Q: The target is a Streptomyces PqqD family chaperone from lasso peptide biosynthesis, and the binder is an antibody Fv.

Target sequence: MSYSLAPHVAAAETDDGMVLLHETTGRYWMLNTTGAAVVRSLRQGKEVAEIVDELSARFSLDITRVTADVDALLKRLTEAGLVTR

Starting design: VH: EVQLVESGGGLVQPGGSLRLSCAASGFTFSNSTMNWVRQAPGKGLEWVGEIFSKAGGYTTHYAESVKGRFTISRDDSKNSLYLQMNSLKTEDTAVYYCARFPSSLKISGDPDRNLAPWGQGTTVTVSS VL: DIVMTQTPLSLSVTPGQPASISCKSSQSRLSLYIPTDLNWVLQKPGQSPQRLIYEVSKRDSGVPDRFSGSGSGTDFTLKISRVEAEDVGVYYCMQGYLYPTFGQGTKLEIK

Folding the sequences together gives this model.
Amino acid sequence: MSYSLAPHVAAAETDDGMVLLHETTGRYWMLNTTGAAVVRSLRQGKEVAEIVDELSARFSLDITRVTADVDALLKRLTEAGLVTR
Amino acid sequence: EVQLVESGGGLVQPGGSLRLSCAASGFTFSNSTMNWVRQAPGKGLEWVGEIFSKAGGYTTHYAESVKGRFTISRDDSKNSLYLQMNSLKTEDTAVYYCARFPSSLKISGDPDRNLAPWGQGTTVTVSS
Amino acid sequence: DIVMTQTPLSLSVTPGQPASISCKSSQSRLSLYIPTDLNWVLQKPGQSPQRLIYEVSKRDSGVPDRFSGSGSGTDFTLKISRVEAEDVGVYYCMQGYLYPTFGQGTKLEIK
């Protein structure tokens, strides 16, 4: 399954991660460097499974735990209207 | 004043149906994820389900114990949350609360971001 | 499914004495991206629930500073430094990592 940034959502890189701005409401969310990596990978068109594999390898973490973390983040980004399927 | 008020509870036989309502005021309901939580007599709290705001596509999620039988909906023009309960069982007997659970994802500038009100509850009794 | 286990299930405390409630999760689910969504909720006798603590240790508005939350990983604690009569009720921990779940509750009474 893949996700993309929702319409009117801009991403701006920062030294400590990323800001997601909803351009019509002016509301914004701040992600740390790990969350920014997930969003960056989504913008590159990567599937969730590929993102999970890359993060698991990067942090030497169990794939089941990374899957749960990515799912939780994507649920919250969906709730905020920042991503769509 | 932030307020949630449930209504629509009552006595119903097993296999019956009931629709609960929750009226919200004092915050921007249309921007909020809303939840139903229930409490059986003498028991603890049990999450029933949630519905996202329009921004989240009105997506719903349910506890396994109610999936397929209960439907959560909302009407943002009336600041109202609903729970349609079908195929009721005696174990569905409880006080039903509506509640706002804030998102774990932090946002800046949202005056409602930390509000977590609970309603006063409405009682549903499923008994022969 | 994350099960939240509270200990003790019942607590009787002399007024003015401290109280401590433990909440343990069945799984270690570290969030790499969002704050730990661990909350404490109080239900006073005859009342609806009200949140006291969110994000492990942050007090809601109007909650006295005698309430404090702490913990990480799977182990979380609510402490009341000096129990007062108004603190009577049932305390629940609640996690919202993916879908909310509650502990079974701890009934606090004054002896």

How does this design sit on the target?

A: Structures and binding effects alike are model predictions, with no assay behind them. Numbering is sequential along each chain; binder residues are marked heavy or light, and the rest are the target's.

Heavy T33, E50 and F52 meet the target helix around K75 and E79, while CDR-H3 lies along the strand from R27 to W29. Light L32, Y33 and I34 cover a mostly helical patch including T34, L61 and L73, and CDR-L3 follows the helix from A68 to R76. Each trial mutates the best design so far, the parent.

Q: Consider heavy F52->K. Does it raise, lower or preserve binding?

A: It lowers predicted binding sharply. Phenylalanine rests against target K75, T78 and E79, whereas the lysine variant cannot be placed reliably. Losing the ring probably hurts, and a positive charge near K75 may add repulsion.

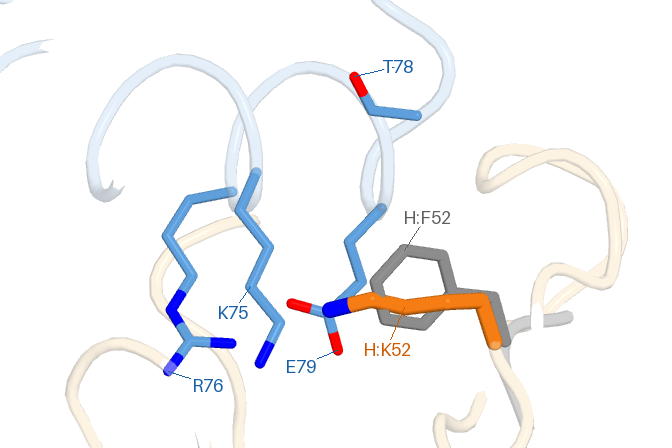
Heavy F52->K laid onto the parent's pose near target K75, T78 and E79, with the old side chain gray, the new one orange and target residues blue. Here and below, any dashes link polar atoms that lie close in one sampled model; the text counts only contacts that most of the models share.

Q: Which direction does affinity move with light I34->F?

A: Far upward, in the prediction, and this becomes the parent. Both side chains touch target L73 and R76, but the larger ring plausibly fills that space better. Elsewhere, heavy G56 gains a backbone hydrogen bond with E79, while heavy D110 loses its salt bridge to R27.

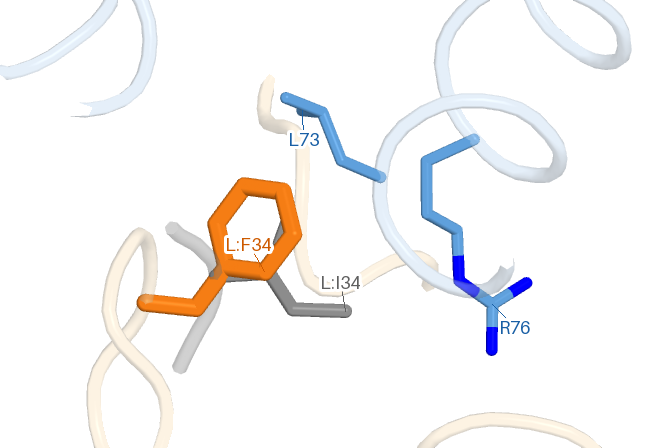
Light I34->F beside target L73 and R76.

Q: Is light S31->N a favourable change?

A: No, it is predicted to be unfavourable. Serine grazes target D69; asparagine makes a backbone hydrogen bond to N32. Neighbouring light Y33 loses contact with V70, so disturbed packing may outweigh the new bond.

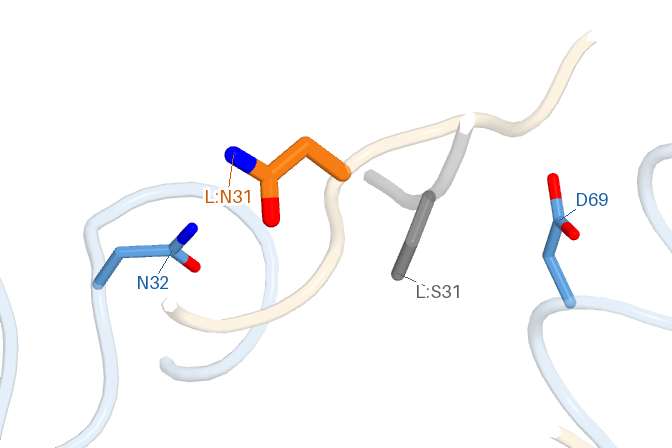
Light S31->N beside target N32 and D69.

Q: Consider heavy T33->H/light S28->D/light L32->H. What happens to binding?

A: Modelled binding drops steeply. Light D28 gains a salt bridge with target R65, but heavy H33 loses threonine's hydrogen bond to E79, and light H32 gives up leucine's packing against T34, F59 and L61. This trial cannot apportion the blame.

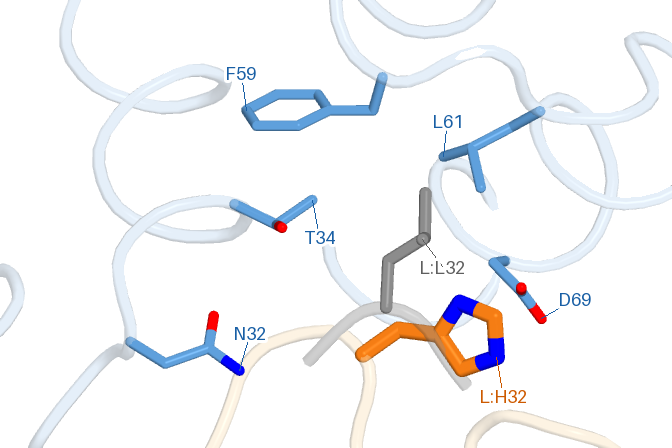
Light L32->H among target N32, T34, F59, L61 and D69.

Q: Which way does affinity go with heavy G56->S?

A: Far downward, by prediction. Glycine bonds backbone to backbone with target E79, and the serine variant has no dependable placement. The loop may need glycine's small size or flexibility to approach the helix end.

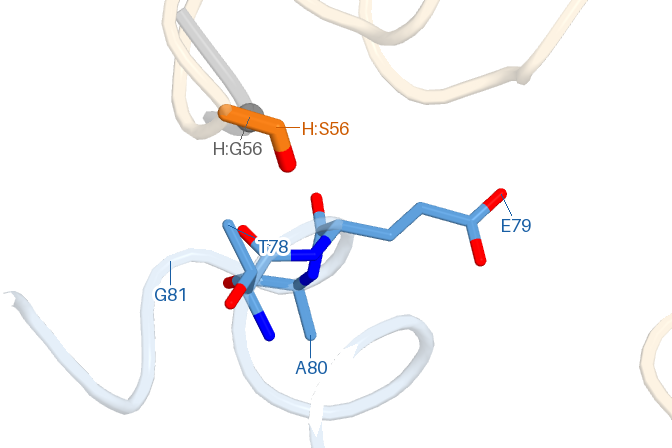
Heavy G56->S laid onto the parent's pose near target T78, E79, A80 and G81.

Q: Could you say whether light Y33->I is favourable?

A: It is predicted to be neutral, so the parent stays. Isoleucine keeps the backbone bond to target N32 and contact with T34, G35, D69 and L73, but misses V38 and V70. New contacts from its neighbours may compensate.

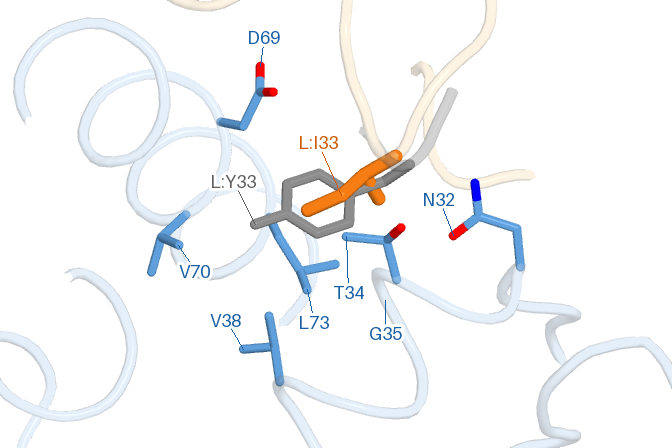
Light Y33->I among target T34, V38, D69, V70 and L73.

Q: Does heavy F52->R raise, lower or preserve binding?

A: It greatly lowers computed binding. The ring's contacts with target K75 and E79 give way to an uncertain pose. Like lysine, arginine seems a poor substitute for an aromatic face, despite the nearby glutamate.

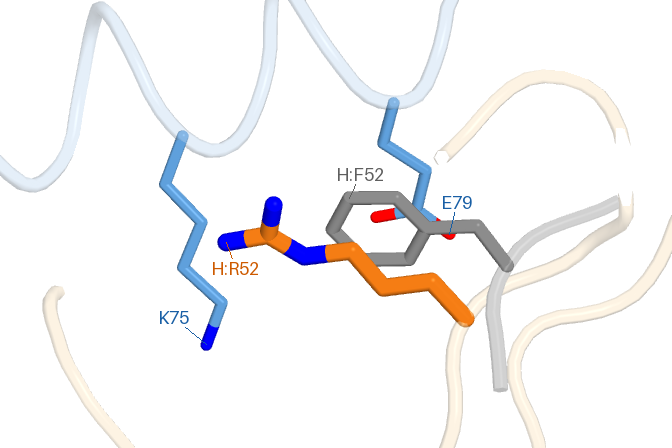
Heavy F52->R beside target K75 and E79.

Q: Where does affinity move with heavy S103->K?

A: Steeply downward, in the model. Serine brushes target R76 and E79; lysine brushes only E79. Light D37 gains a salt bridge with R76, but light F34 loses L73. A long cationic side chain near R76 may unsettle the surrounding packing.

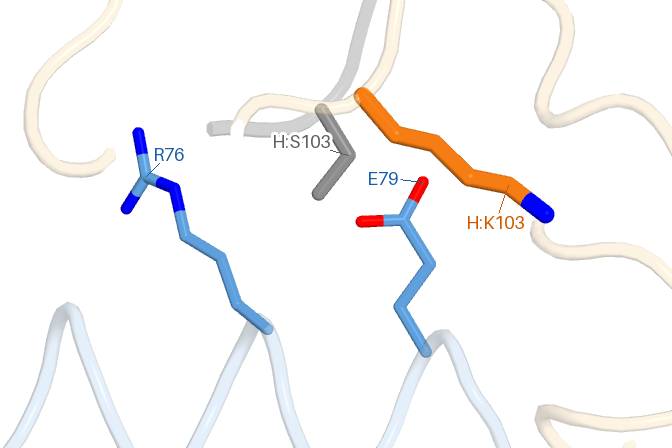
Heavy S103->K beside target R76 and E79.

Q: Is light L30->W favourable for binding?

A: Neither favourable nor harmful, by prediction, and it is not kept. Tryptophan retains the backbone bond to target R65 and adds packing against L61, R65 and D69. However, light R29 now approaches R65, and their repulsion may offset the gains.

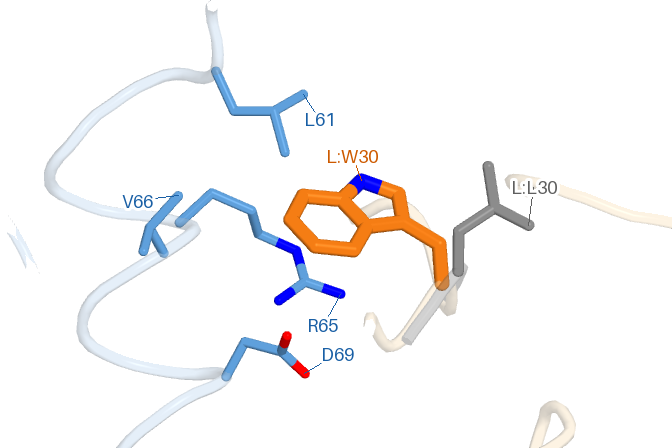
Light L30->W beside target L61, R65, V66 and D69.

Q: Consider light L32->H alone. Does binding rise, fall or hold?

A: Predicted binding falls. Histidine hydrogen-bonds to target D69 but loses leucine's packing, including against F59 and L61, and heavy G56 loses its bond to E79. Salt bridges appear elsewhere without rescuing the design, suggesting that this patch prefers a hydrophobic partner.

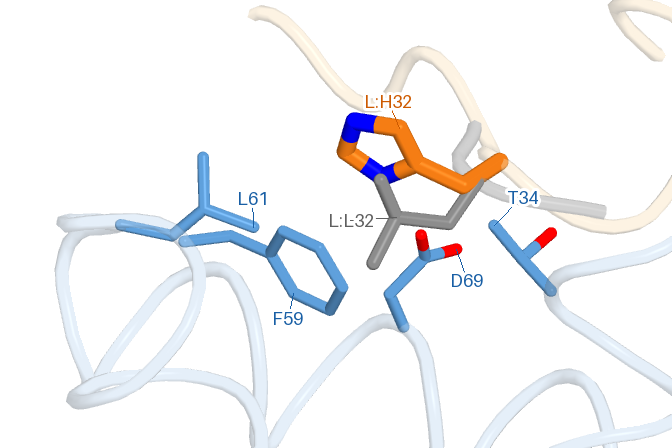
Light L32->H among target T34, F59, L61 and D69.

Q: Which direction does affinity take with heavy F52->L?

A: Far downward, as modelled. Leucine still lies against target E79 but no longer against K75, and the backbone bond from heavy G56 to E79 disappears. A new hydrogen bond from heavy S108 to Y28 does not make up for it. Hydrophobicity alone seems insufficient here: the flat ring probably spans the two target side chains in a way leucine cannot.

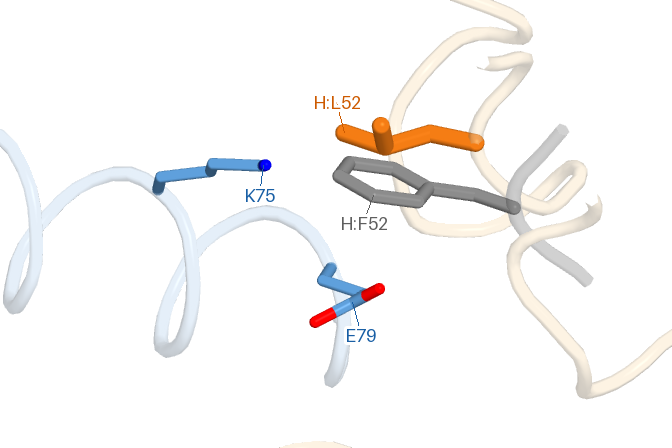
Heavy F52->L beside target K75 and E79.

Q: Could you say whether heavy I107->A is a favourable change?

A: Yes, it is predicted to be favourable, making this the parent. Alanine keeps isoleucine's contact with target W29 and drops that with R27, while heavy S103 gains a hydrogen bond to E79. A bulky hydrophobic group may be a poor neighbour for charged R27.

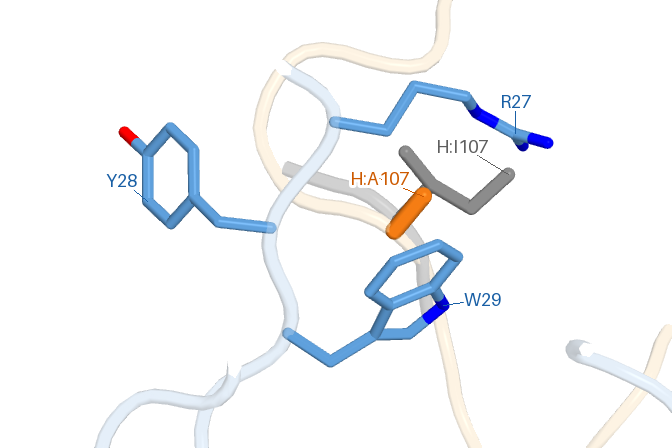
Heavy I107->A beside target R27, Y28 and W29.

Q: Consider heavy S53->A/light S28->P/light L30->I. Does it raise, lower or preserve binding?

A: It roughly preserves computed binding, and the parent stays. Heavy A53 and light P28 lose the faint contacts their serines make with target E79 and R65, respectively. Light I30 gives up a backbone bond to R65 and only skims R65 and D69. Meanwhile light L32 picks up packing against T34 and a backbone bond to D69, and light L98 stops resting on K75. These positions seem peripheral, although opposing effects could be cancelling.

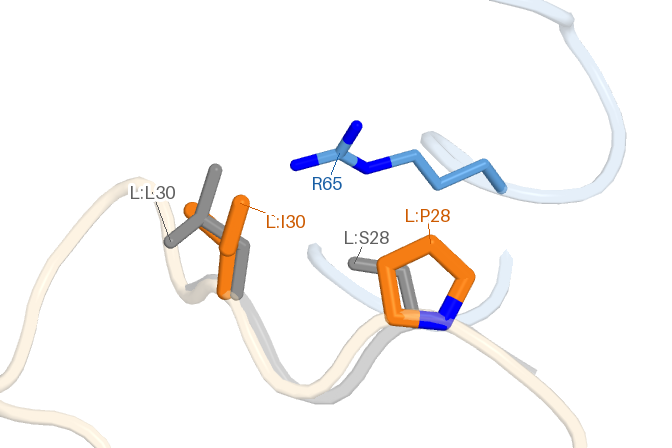
Light L30->I and light S28->P beside target R65.

Q: Which way does affinity move with heavy G56->Y/heavy S108->F/light Y97->K?

A: Sharply downward, by prediction. In the parent, heavy G56 bonds to the backbone of target E79, heavy S108 to that of Y28, and light Y97 lies against A68 and D69 with a hydrogen bond to the latter. The variant has no reliable pose, so its contacts cannot be read. Replacing the glycine is a likely contributor, since even serine is costly there, but the other mutations may matter too.

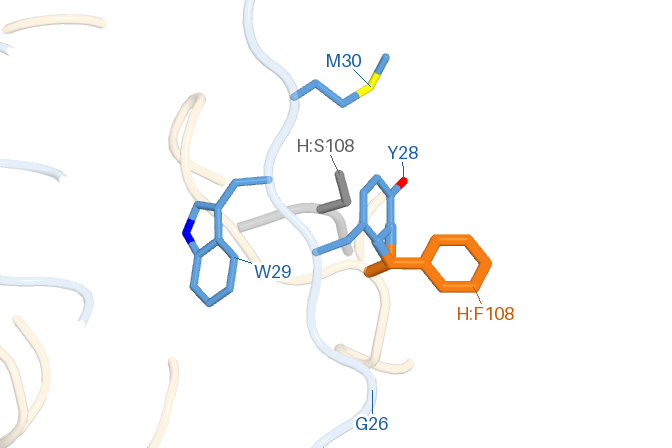
Heavy S108->F beside target G26, Y28, W29 and M30.

Q: Is heavy S108->L a favourable change?

A: It is neutral in the model, so the parent is unchanged. Leucine keeps serine's backbone bond and packing with target Y28 and extends to W29 and M30. Heavy N31 comes against R27, while light L98 loses packing with K75. The backbone pairing, which both residues supply, may matter more than the added side-chain contact.

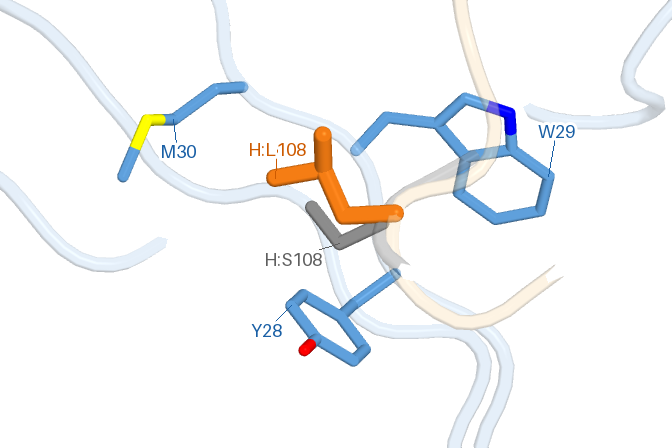
Heavy S108->L beside target Y28, W29 and M30.

Q: Consider heavy A107->E/heavy S108->L/light Y33->F. Does binding rise, fall or hold?

A: Predicted binding rises, and all three mutations are kept. Heavy E107 still touches target W29 and adds a salt bridge to R27. Heavy L108 holds the backbone bond with Y28 and reaches M30, and light F33 makes the same contacts as tyrosine, suggesting that the hydroxyl is dispensable. Elsewhere, heavy N31 hydrogen-bonds to R27 and heavy K106 pairs backbones with M30, while heavy S103 loses its bond to E79.

The new charge pair is a plausible reason for the gain, given that the leucine is neutral alone, but no variant isolates the glutamate or the phenylalanine.

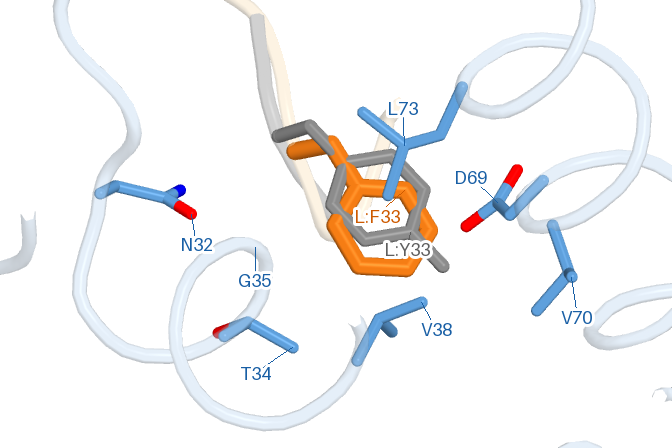
Light Y33->F among target N32, T34, V38, D69, V70 and L73.

Q: Which design ranks best overall?

A: That last one, which is predicted to bind far better than the start and has a confidently modelled interface. It differs from the start by heavy I107->E/heavy S108->L/light Y33->F/light I34->F.

Final design: VH: EVQLVESGGGLVQPGGSLRLSCAASGFTFSNSTMNWVRQAPGKGLEWVGEIFSKAGGYTTHYAESVKGRFTISRDDSKNSLYLQMNSLKTEDTAVYYCARFPSSLKELGDPDRNLAPWGQGTTVTVSS VL: DIVMTQTPLSLSVTPGQPASISCKSSQSRLSLFFPTDLNWVLQKPGQSPQRLIYEVSKRDSGVPDRFSGSGSGTDFTLKISRVEAEDVGVYYCMQGYLYPTFGQGTKLEIK

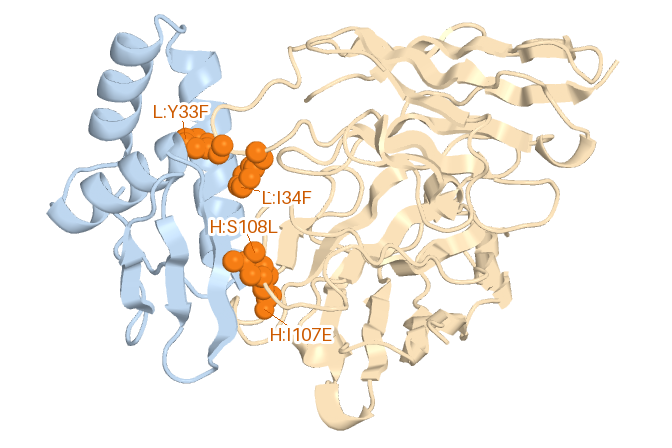
The whole final complex, with the target pale blue, the binder pale orange and the side chains that differ from the start as orange spheres.

Q: What does this target want from a binder?

A: The predictions favour aromatic rings against the helix running to A80: phenylalanine at heavy 52 across target K75 and E79, and phenylalanine at light 34 against L73 and R76. Around these they favour glycine at heavy 56 and serine over lysine at heavy 103, with heavy E50 and heavy T33 supplying polar partners for K75 and E79.

In CDR-L1 they favour hydrophobic cover, with leucine at light 32 against target F59 and L61, and an aromatic residue or isoleucine at light 33. Along the target strand from R27 to M30, the best design pairs backbones through CDR-H3. Alanine is preferred to isoleucine at heavy 107, glutamate there belongs to the best combination, and heavy 108 accepts serine or leucine.

They argue against lysine, arginine or leucine at heavy 52, a side chain at heavy 56, asparagine at light 31 and histidine at light 32. In those last two cases, a new hydrogen bond does not appear to repay the packing that is lost.